# A minibinder on the strands of a YCII-related protein

The surface covered by the binder consisted of several β-strands and the loops beside them on a YCII-related domain-containing protein from Sphingomonadales. Every structure and outcome here was computed, and none was measured in an experiment.

Target sequence: MKLYRCLVRGENFPGQLIGKKGLVGFYTTRWVEAVSLEEAEMSALEAMRIDPAFEIVSPKLRKQFKAMVYFDKIVEVPPETPRVPNKGATWFEI

Starting binder, 87 residues: MRRRLRLLSDEGGIILFEAELDDKELTVELDKNTLNIIISKDDGKAVSKEELAAALSLVFRAARELGFNFPPPDEDFPFFDDDVDIQ

A model of the two together, with the target as the first chain:
Amino acid sequence: MKLYRCLVRGENFPGQLIGKKGLVGFYTTRWVEAVSLEEAEMSALEAMRIDPAFEIVSPKLRKQFKAMVYFDKIVEVPPETPRVPNKGATWFEI
Amino acid sequence: MRRRLRLLSDEGGIILFEAELDDKELTVELDKNTLNIIISKDDGKAVSKEELAAALSLVFRAARELGFNFPPPDEDFPFFDDDVDIQ
């Protein structure tokens, strides 16, 4: 089991998530325990799916806006690395 | 290269900053509870990657001084810049 730090980028998300019109993007950093890079991606996506910050993004809404998530960086870090804050995101208008 | 962060308000768990990046101004809103950061321009125009990186660098400096955490962590974020001025 390894610890991964993931820099996650979102594109084409509905701006209503942050009280904006139009489309927004985001960056968020998530720490996940996984045995491989591929598992780390899946675990990070699941953690984000249940995050209250994304609660109003239904499968229908994601399909309508063609919202996409990309992993810009995945790096293995020491297991004792602080996982702070492991929530929230940085949002910006596209 | 002039990069400044000016505190506009700190009320109700929301911190508002104006980030001055040379001749450009961005609004930065931090929610202390959700740890969401919203970076925007007055006219709603797109925020470039360079503007985002510069604004985040300033914000992480301010967050460290104000003692709150938010993603990404300040030590590991690749866009940090040592030339920040916080008011």
């Amino acid at each position: 089991m390894k610890l991964y730090r993931c820099l996650v980028r979102g594109e084409n998300f509905p701006g209503q998530l942050i009280g904006k019109k139009g489309l927004v993007g985001f960056y968020t950093t998530r720490w996940v325990e996984a045995v491989s890079l591929e598992e780390a991606e899946m675990s990070a996506l699941e953690a984000m799916r249940i995050d209250p910050a994304f609660e109003i993004v239904s499968p229908k809404l994601r399909k309508q806006f063609k919202a996409m998530v990309y992993f810009d960086k995945i790096v293995e870090v020491p297991p004792e690395t602080p996982r702070v804050p492991n929530k929230g995101a940085t949002w910006f208008e596209i | 290269m002039r990069r400044r962060l000016r505190l506009l308000s700190d009320e109700g768990g929301i911190i508002l900053f104006e980030a001055e990046l040379d001749d450009k101004e961005l609004t930065v809103e931090l929610d202390k509870n959700t740890l969401n950061i919203i970076i925007s321009k007055d006219d709603g125009k797109a925020v470039s990657k360079e503007e985002l990186a510069a604004a985040l660098s300033l914000v992480f400096r301010a967050a460290r001084e104000l003692g709150f955490n938010f993603p990404p962590p300040d030590e590991d974020f690749p866009f940090f810049d040592d030339d920040v001025d916080i008011q």

The binder's fourth strand paired with target Ala89 and Trp91, its first helix lay against Tyr27, Thr90 and Phe92, and a long loop reached from Val84 to Arg5. Each step was compared with the parent, the best design up to that point.

## The long loop and the helix

Step 1, A46G/P71E, left the ranking essentially unchanged. Binder Gly46 only brushed target Ile94, where alanine had rested. Glu71 gave up proline's contacts with target Pro85 and Gly88 but reached Trp31 and formed a backbone hydrogen bond with Val84, so gains may have offset losses. The starting design remained the parent.

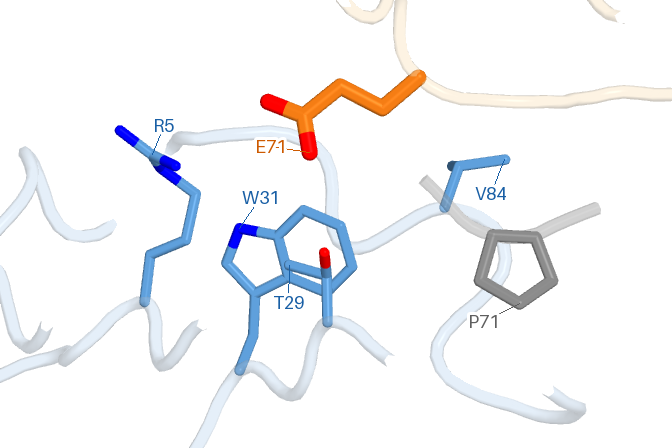
P71E near target Arg5, Thr29, Trp31 and Val84, with the old binder laid onto the new pose, the old side chain gray, the new one orange and target residues blue. Only one of the repeated predictions is pictured each time, with dashes for its possible hydrogen bonds; a bond that most other predictions lack is treated as absent in the text.

Step 2, L35I/L52N, ranked far lower and gave no reliable model of the complex. Binder Leu35 had lain against target Pro85 and Lys87, and Leu52 against Tyr27 and Phe92. A polar asparagine probably suited those aromatic rings poorly, although the two edits could not be separated.

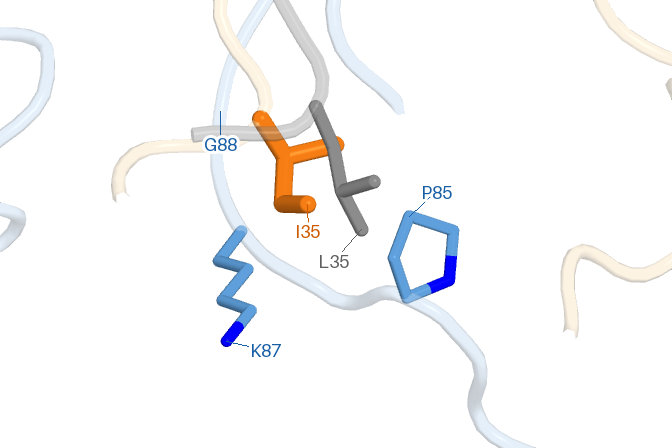
L35I beside target Pro85, Lys87 and Gly88.

Step 3, L52I/N69E/F70L, made no appreciable difference to predicted binding and was not kept. Binder Ile52 stayed hydrophobic and held target Phe92, though not Tyr27. Glu69 left target Val84, and Leu70 lost a faint touch on Pro85, suggesting that these contacts were dispensable here.

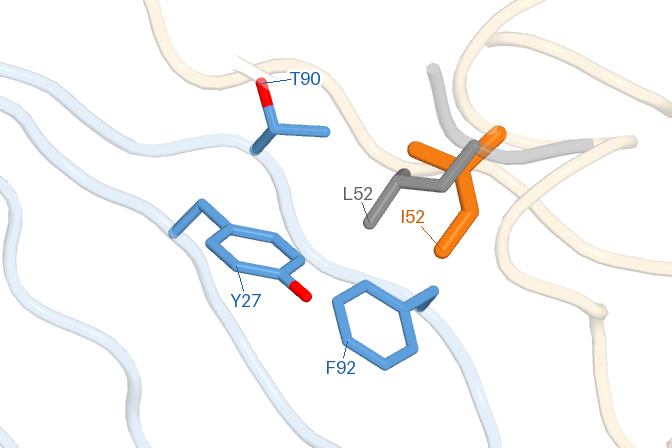
L52I with target Tyr27, Thr90 and Phe92.

## The paired strand and its flanks

In step 4, I39E/P71F made predicted binding much weaker, and the binder could not be placed with confidence. Its Ile39 had been hydrogen-bonded through the backbone to target Trp91, and Pro71 had sat against Pro85 and Gly88. A charge in the paired strand or a bulky ring in the loop could have been responsible.

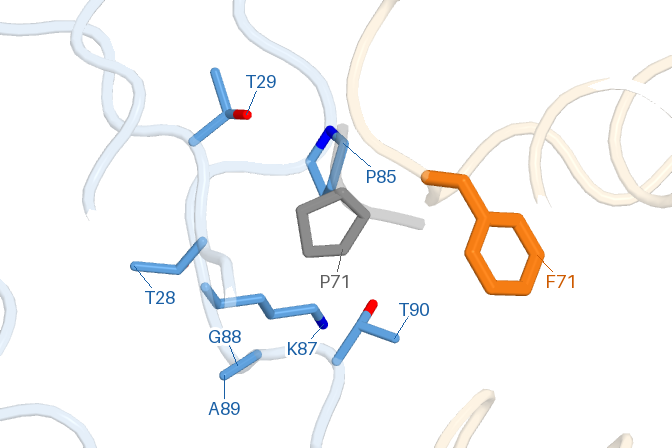
P71F among target Thr28, Thr29, Pro85 and Gly88.

The predicted effect of S40T/D74E in step 5 was neutral. Binder Thr40 leaned on target Glu93, which serine had only grazed, and position 74 stayed clear of the target with either acid. The extra contact apparently counted for little, and the parent stood.

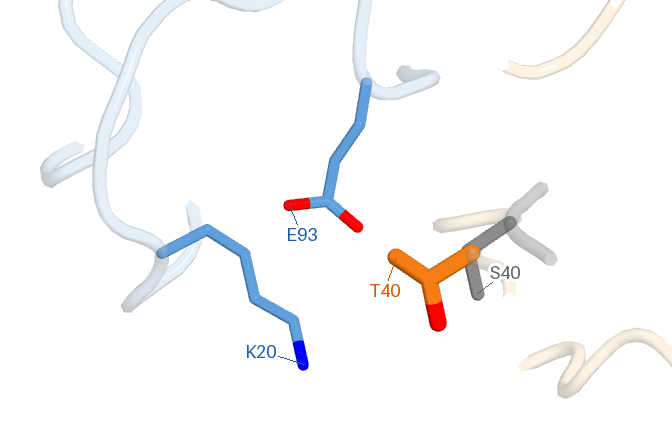
S40T next to target Lys20 and Glu93.

Step 6, L35A/L52I, ranked higher and became the parent. Binder Ala35 still met target Pro85 and Lys87, and Ile52 met both Tyr27 and Phe92. In the long loop, Phe70 replaced Pro71 against target Pro85, while Asp76 gained Leu7. A smaller residue at 35 may have let the loop settle differently, but neither edit was tested alone.

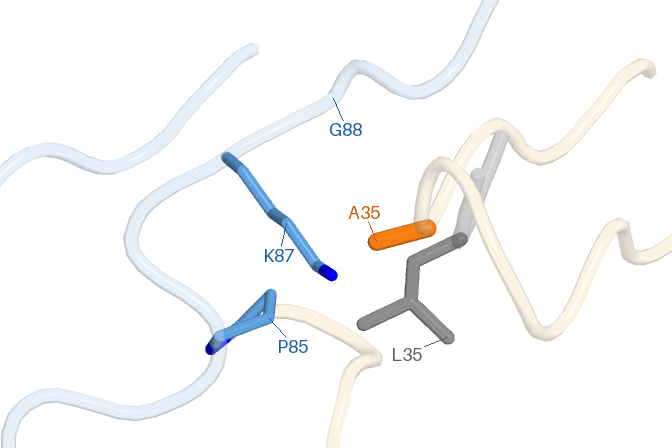
L35A beside target Pro85, Lys87 and Gly88.

## The two loops and the helix

K45H/A46F/P71D, in step 7, was expected to hurt and was dropped. Binder His45 reached target Glu93 and Ile94, while Phe46 took over Val47's contact with Phe92 and its backbone bond to Glu93, as though the loop had slipped by one residue. Asp71 found target Trp31 and Val84, but Pro73 lost Thr29. The new contacts seemed to displace old ones without improving on them.

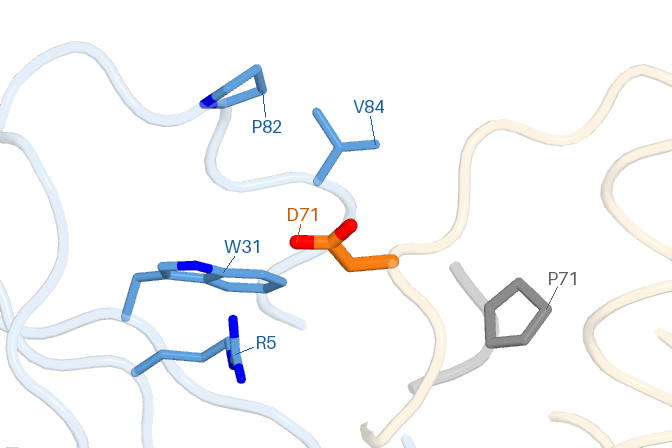
P71D near target Arg5, Trp31, Pro82 and Val84, with the old binder laid onto the new pose.

With L56F/N69I/F77M, step 8 ranked far below the parent. Binder Phe56 scarcely reached target Thr90, which leucine had covered, and Ile69 made no lasting contact. Met77 touched target Leu7 in place of Tyr27, and Pro73 came away from Thr29 and Trp31. A new salt bridge from binder Asp74 to target Arg5 evidently did not make up for the looser nonpolar fit.

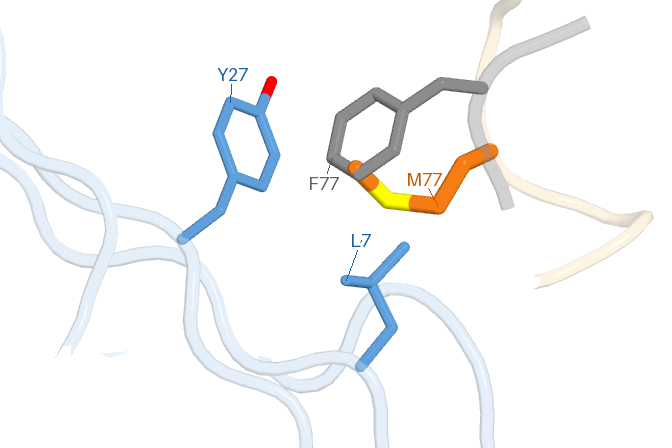
F77M with target Leu7 and Tyr27.

Predicted binding was stronger after step 9, F17W/E20K/P72N, and all three edits were carried forward. Binder positions 17 and 20, on the second strand, were away from the target before and after. Pro72 had grazed target Thr29 and Thr90, whereas Asn72 held no consistent contact. The contacts did not explain the gain.

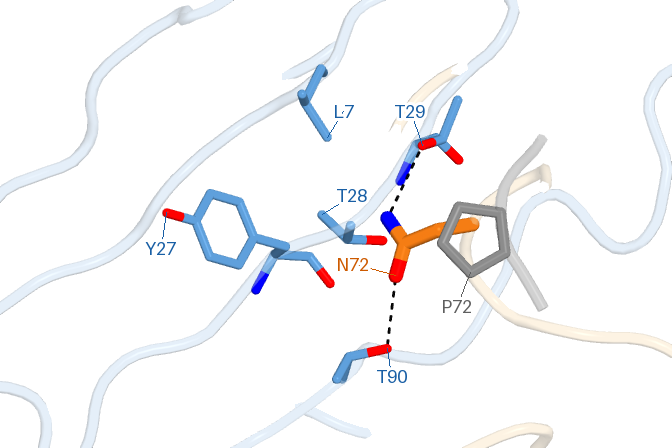
P72N near target Tyr27, Thr28, Thr29 and Thr90.

## The strand along Ala89 and Trp91

Step 10, I37Q/F70Y, had a strongly negative predicted effect and yielded no dependable complex. Binder Ile37 had bonded to the backbone of target Ala89 and Trp91 while resting on Thr90; Phe70 had only skimmed Val84 and Pro85. Glutamine favors strands less than isoleucine and is polar, which may have undermined the pairing, though Tyr70 could have contributed.

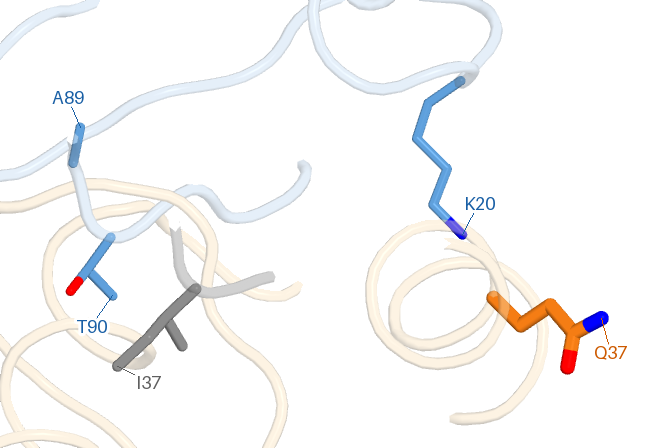
I37Q near target Lys20, Ala89 and Thr90, with the variant laid onto the earlier design's pose.

Step 11 introduced N36Q/I39E and ranked much lower. Binder Gln36 kept the hydrogen bonds to target Ala89 and Trp91 but no longer lay against the tryptophan. Glu39 kept its backbone bond and lost target Thr90. Further along, binder Ala46 and Val47 let go of target Phe92, Glu93 and Ile94. Hydrogen bonds alone appeared insufficient without the side-chain fit around them.

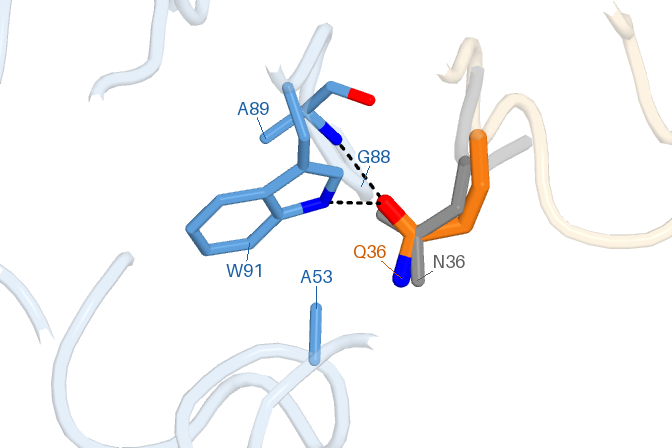
N36Q with target Ala53, Gly88, Ala89 and Trp91.

## The patches at Tyr27 and Pro85

K41R/F77M weakened predicted binding in step 12 and was discarded. Binder position 41 was off the target as either lysine or arginine, while Met77 lost the contact that Phe77 had made with target Tyr27. That pointed to the missing aromatic ring as the likelier cause.

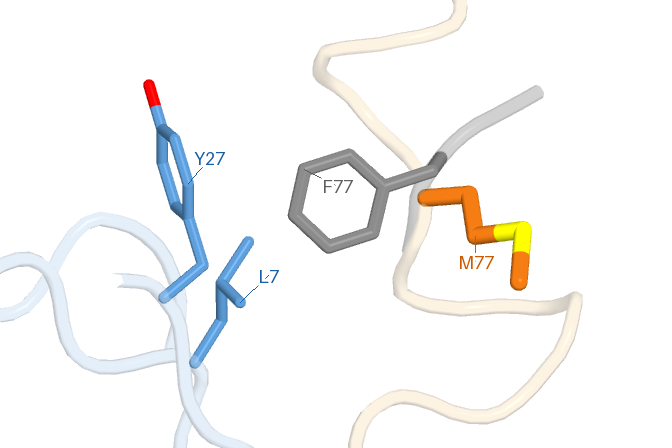
F77M beside target Leu7 and Tyr27.

Step 13, A35Y/F70L, was expected to help and supplied the next parent. Binder Tyr35 met the same target residues as alanine, Pro85 and Lys87, perhaps covering more of the proline ring and lysine chain. Leu70 remained marginal. Binder Asn72 gained a hydrogen bond to the backbone of target Tyr27, while Asn33 lost its bond to Lys87 and Glu75 its salt bridge to Arg5. The credit could not be divided between the edits.

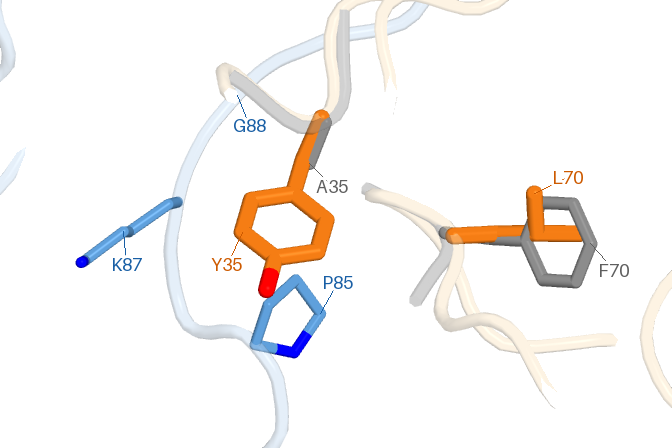
A35Y and F70L with target Pro85, Lys87 and Gly88.

## The strand and loop around Thr90

In step 14, I39Q/K45R/P78G ranked far lower, with no trustworthy placement of the binder. Its Lys45 had hardly reached target Glu93 and Pro78 had no regular partner, whereas Ile39 had engaged both Thr90 and Trp91. The polar replacement at 39 was therefore the main suspect, though glycine might also have loosened the loop.

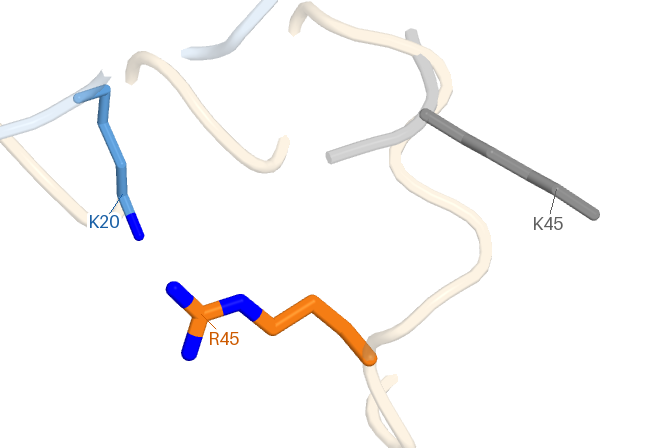
K45R near target Lys20, with the variant laid onto the earlier design's pose.

For I37V/L70G/P71K in step 15, predicted binding was far weaker. Binder Val37 preserved isoleucine's contacts, but Gly70 and Lys71 were both detached. Pro71 had by now been bonding to the backbone of target Thr29 and resting on Gly88 and Ala89. The binder moved, and Asn72 lost its bonds to target Tyr27 and Thr29, plausibly because the loop had become more flexible.

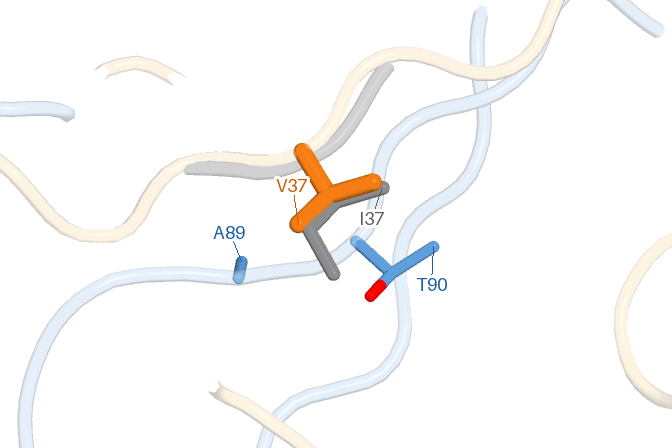
I37V against target Ala89 and Thr90.

Step 16, I39M/D76G, also fell well below the parent in rank. Binder Met39 retained target Thr90 and Trp91. Gly76, however, lost everything aspartate had provided: salt bridges to target Arg5 and Lys73, a hydrogen bond to Thr29 and contact with Leu7. The binder changed position and Pro71 left target Thr29 and Gly88, consistent with the loss of a loop anchor, although methionine was not cleared.

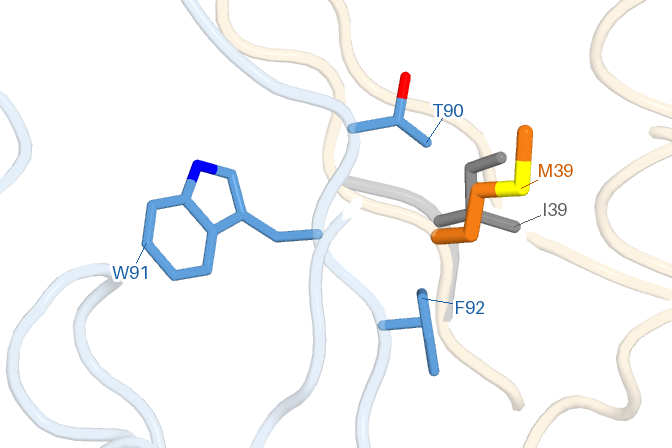
I39M with target Thr90, Trp91 and Phe92.

## The helix, the rim and the strand

S40M/I52L/L56P was expected to hurt badly in step 17. Binder Met40 only brushed target Lys20, and Leu52 touched Tyr27 as well as Phe92. Pro56 left target Thr90 for Pro85 as the binder was repositioned, and Ala46 and Val47 lost their hold. Proline lacks a backbone NH and probably distorted the helix.

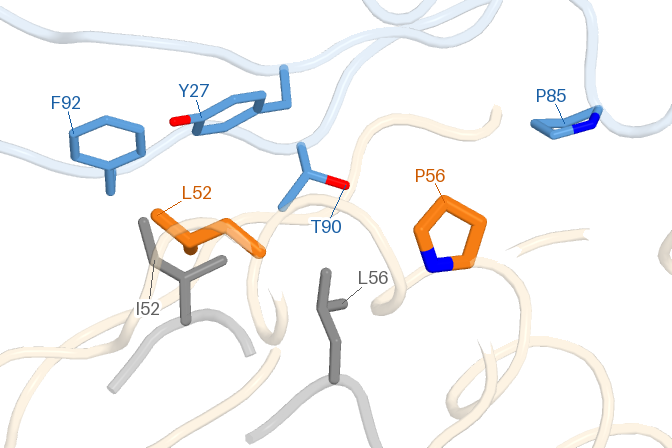
I52L and L56P with target Tyr27, Pro85, Thr90 and Phe92.

The predicted effect of step 18, Y35D/F77Y, was sharply negative. Binder Asp35 stayed against target Pro85 and Lys87 and added a salt bridge to the lysine. Tyr77 lost phenylalanine's contacts with target Leu7 and Tyr27, and Asn72 lost its bond to Tyr27. The added hydroxyl may have fitted that nonpolar patch poorly, and the salt bridge did not rescue the pair.

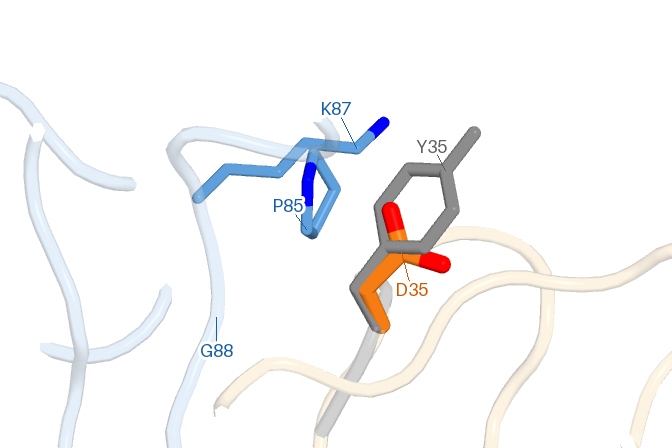
Y35D beside target Pro85, Lys87 and Gly88.

Step 19, I37V/I38V/N69S, ranked level with the parent and did not replace it. Both binder valines kept the isoleucines' contacts, Val37 with target Ala89, Thr90 and Trp91, and Val38 with Ile18. Ser69 retained target Pro85 but not Val84. This tolerance suggested that the loop edits, more than I37V, had caused the drop in step 15.

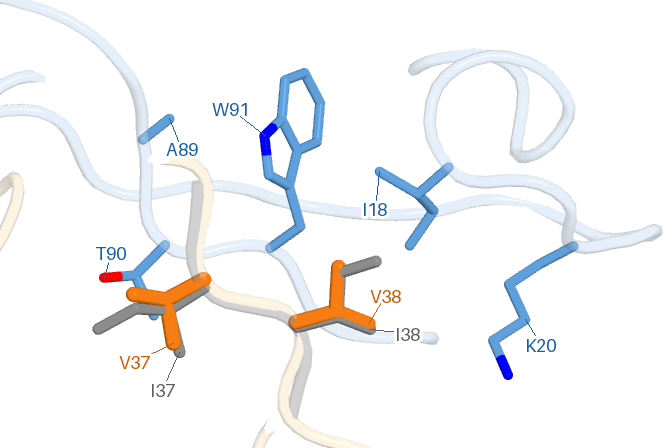
I37V and I38V with target Ile18, Lys20, Ala89, Thr90 and Trp91.

## What the target wants

The best design came from step 13 and carried F17W/E20K/L35Y/L52I/F70L/P72N relative to the start. It ranked far higher than the starting binder, with a confidently predicted interface.

Final sequence: MRRRLRLLSDEGGIILWEAKLDDKELTVELDKNTYNIIISKDDGKAVSKEEIAAALSLVFRAARELGFNLPNPDEDFPFFDDDVDIQ

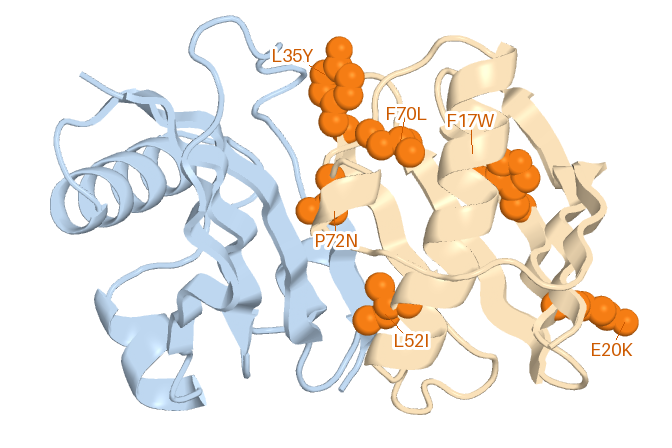
The final complex, with the target pale blue, the binder pale orange and side chains that differ from the start as orange spheres.

The predictions favored a binder strand paired with target Ala89 and Trp91, with Asn36 against the tryptophan, isoleucine or valine at 37 and 38, and isoleucine at 39. Tyrosine at binder position 35 suited target Pro85 and Lys87, though alanine also appeared in an improved design. Beyond the strand, binder Val47 and an aliphatic residue at 52 covered target Phe92, and Leu56 covered Thr90.

In the long loop, the favored arrangement had binder Pro71 and Asn72 at target Thr29, Pro73 at Trp31, an acidic Asp76 between Arg5 and Lys73, and Phe77 on Leu7 and Tyr27.

Since edits always came in groups, the cautions are inferences. The predictions argued against polar residues at binder positions 37, 39 and 52, phenylalanine or proline at 56, glycine at 70 or 76, and replacing Phe77. They also gave no support to trading nonpolar contact for an extra salt bridge.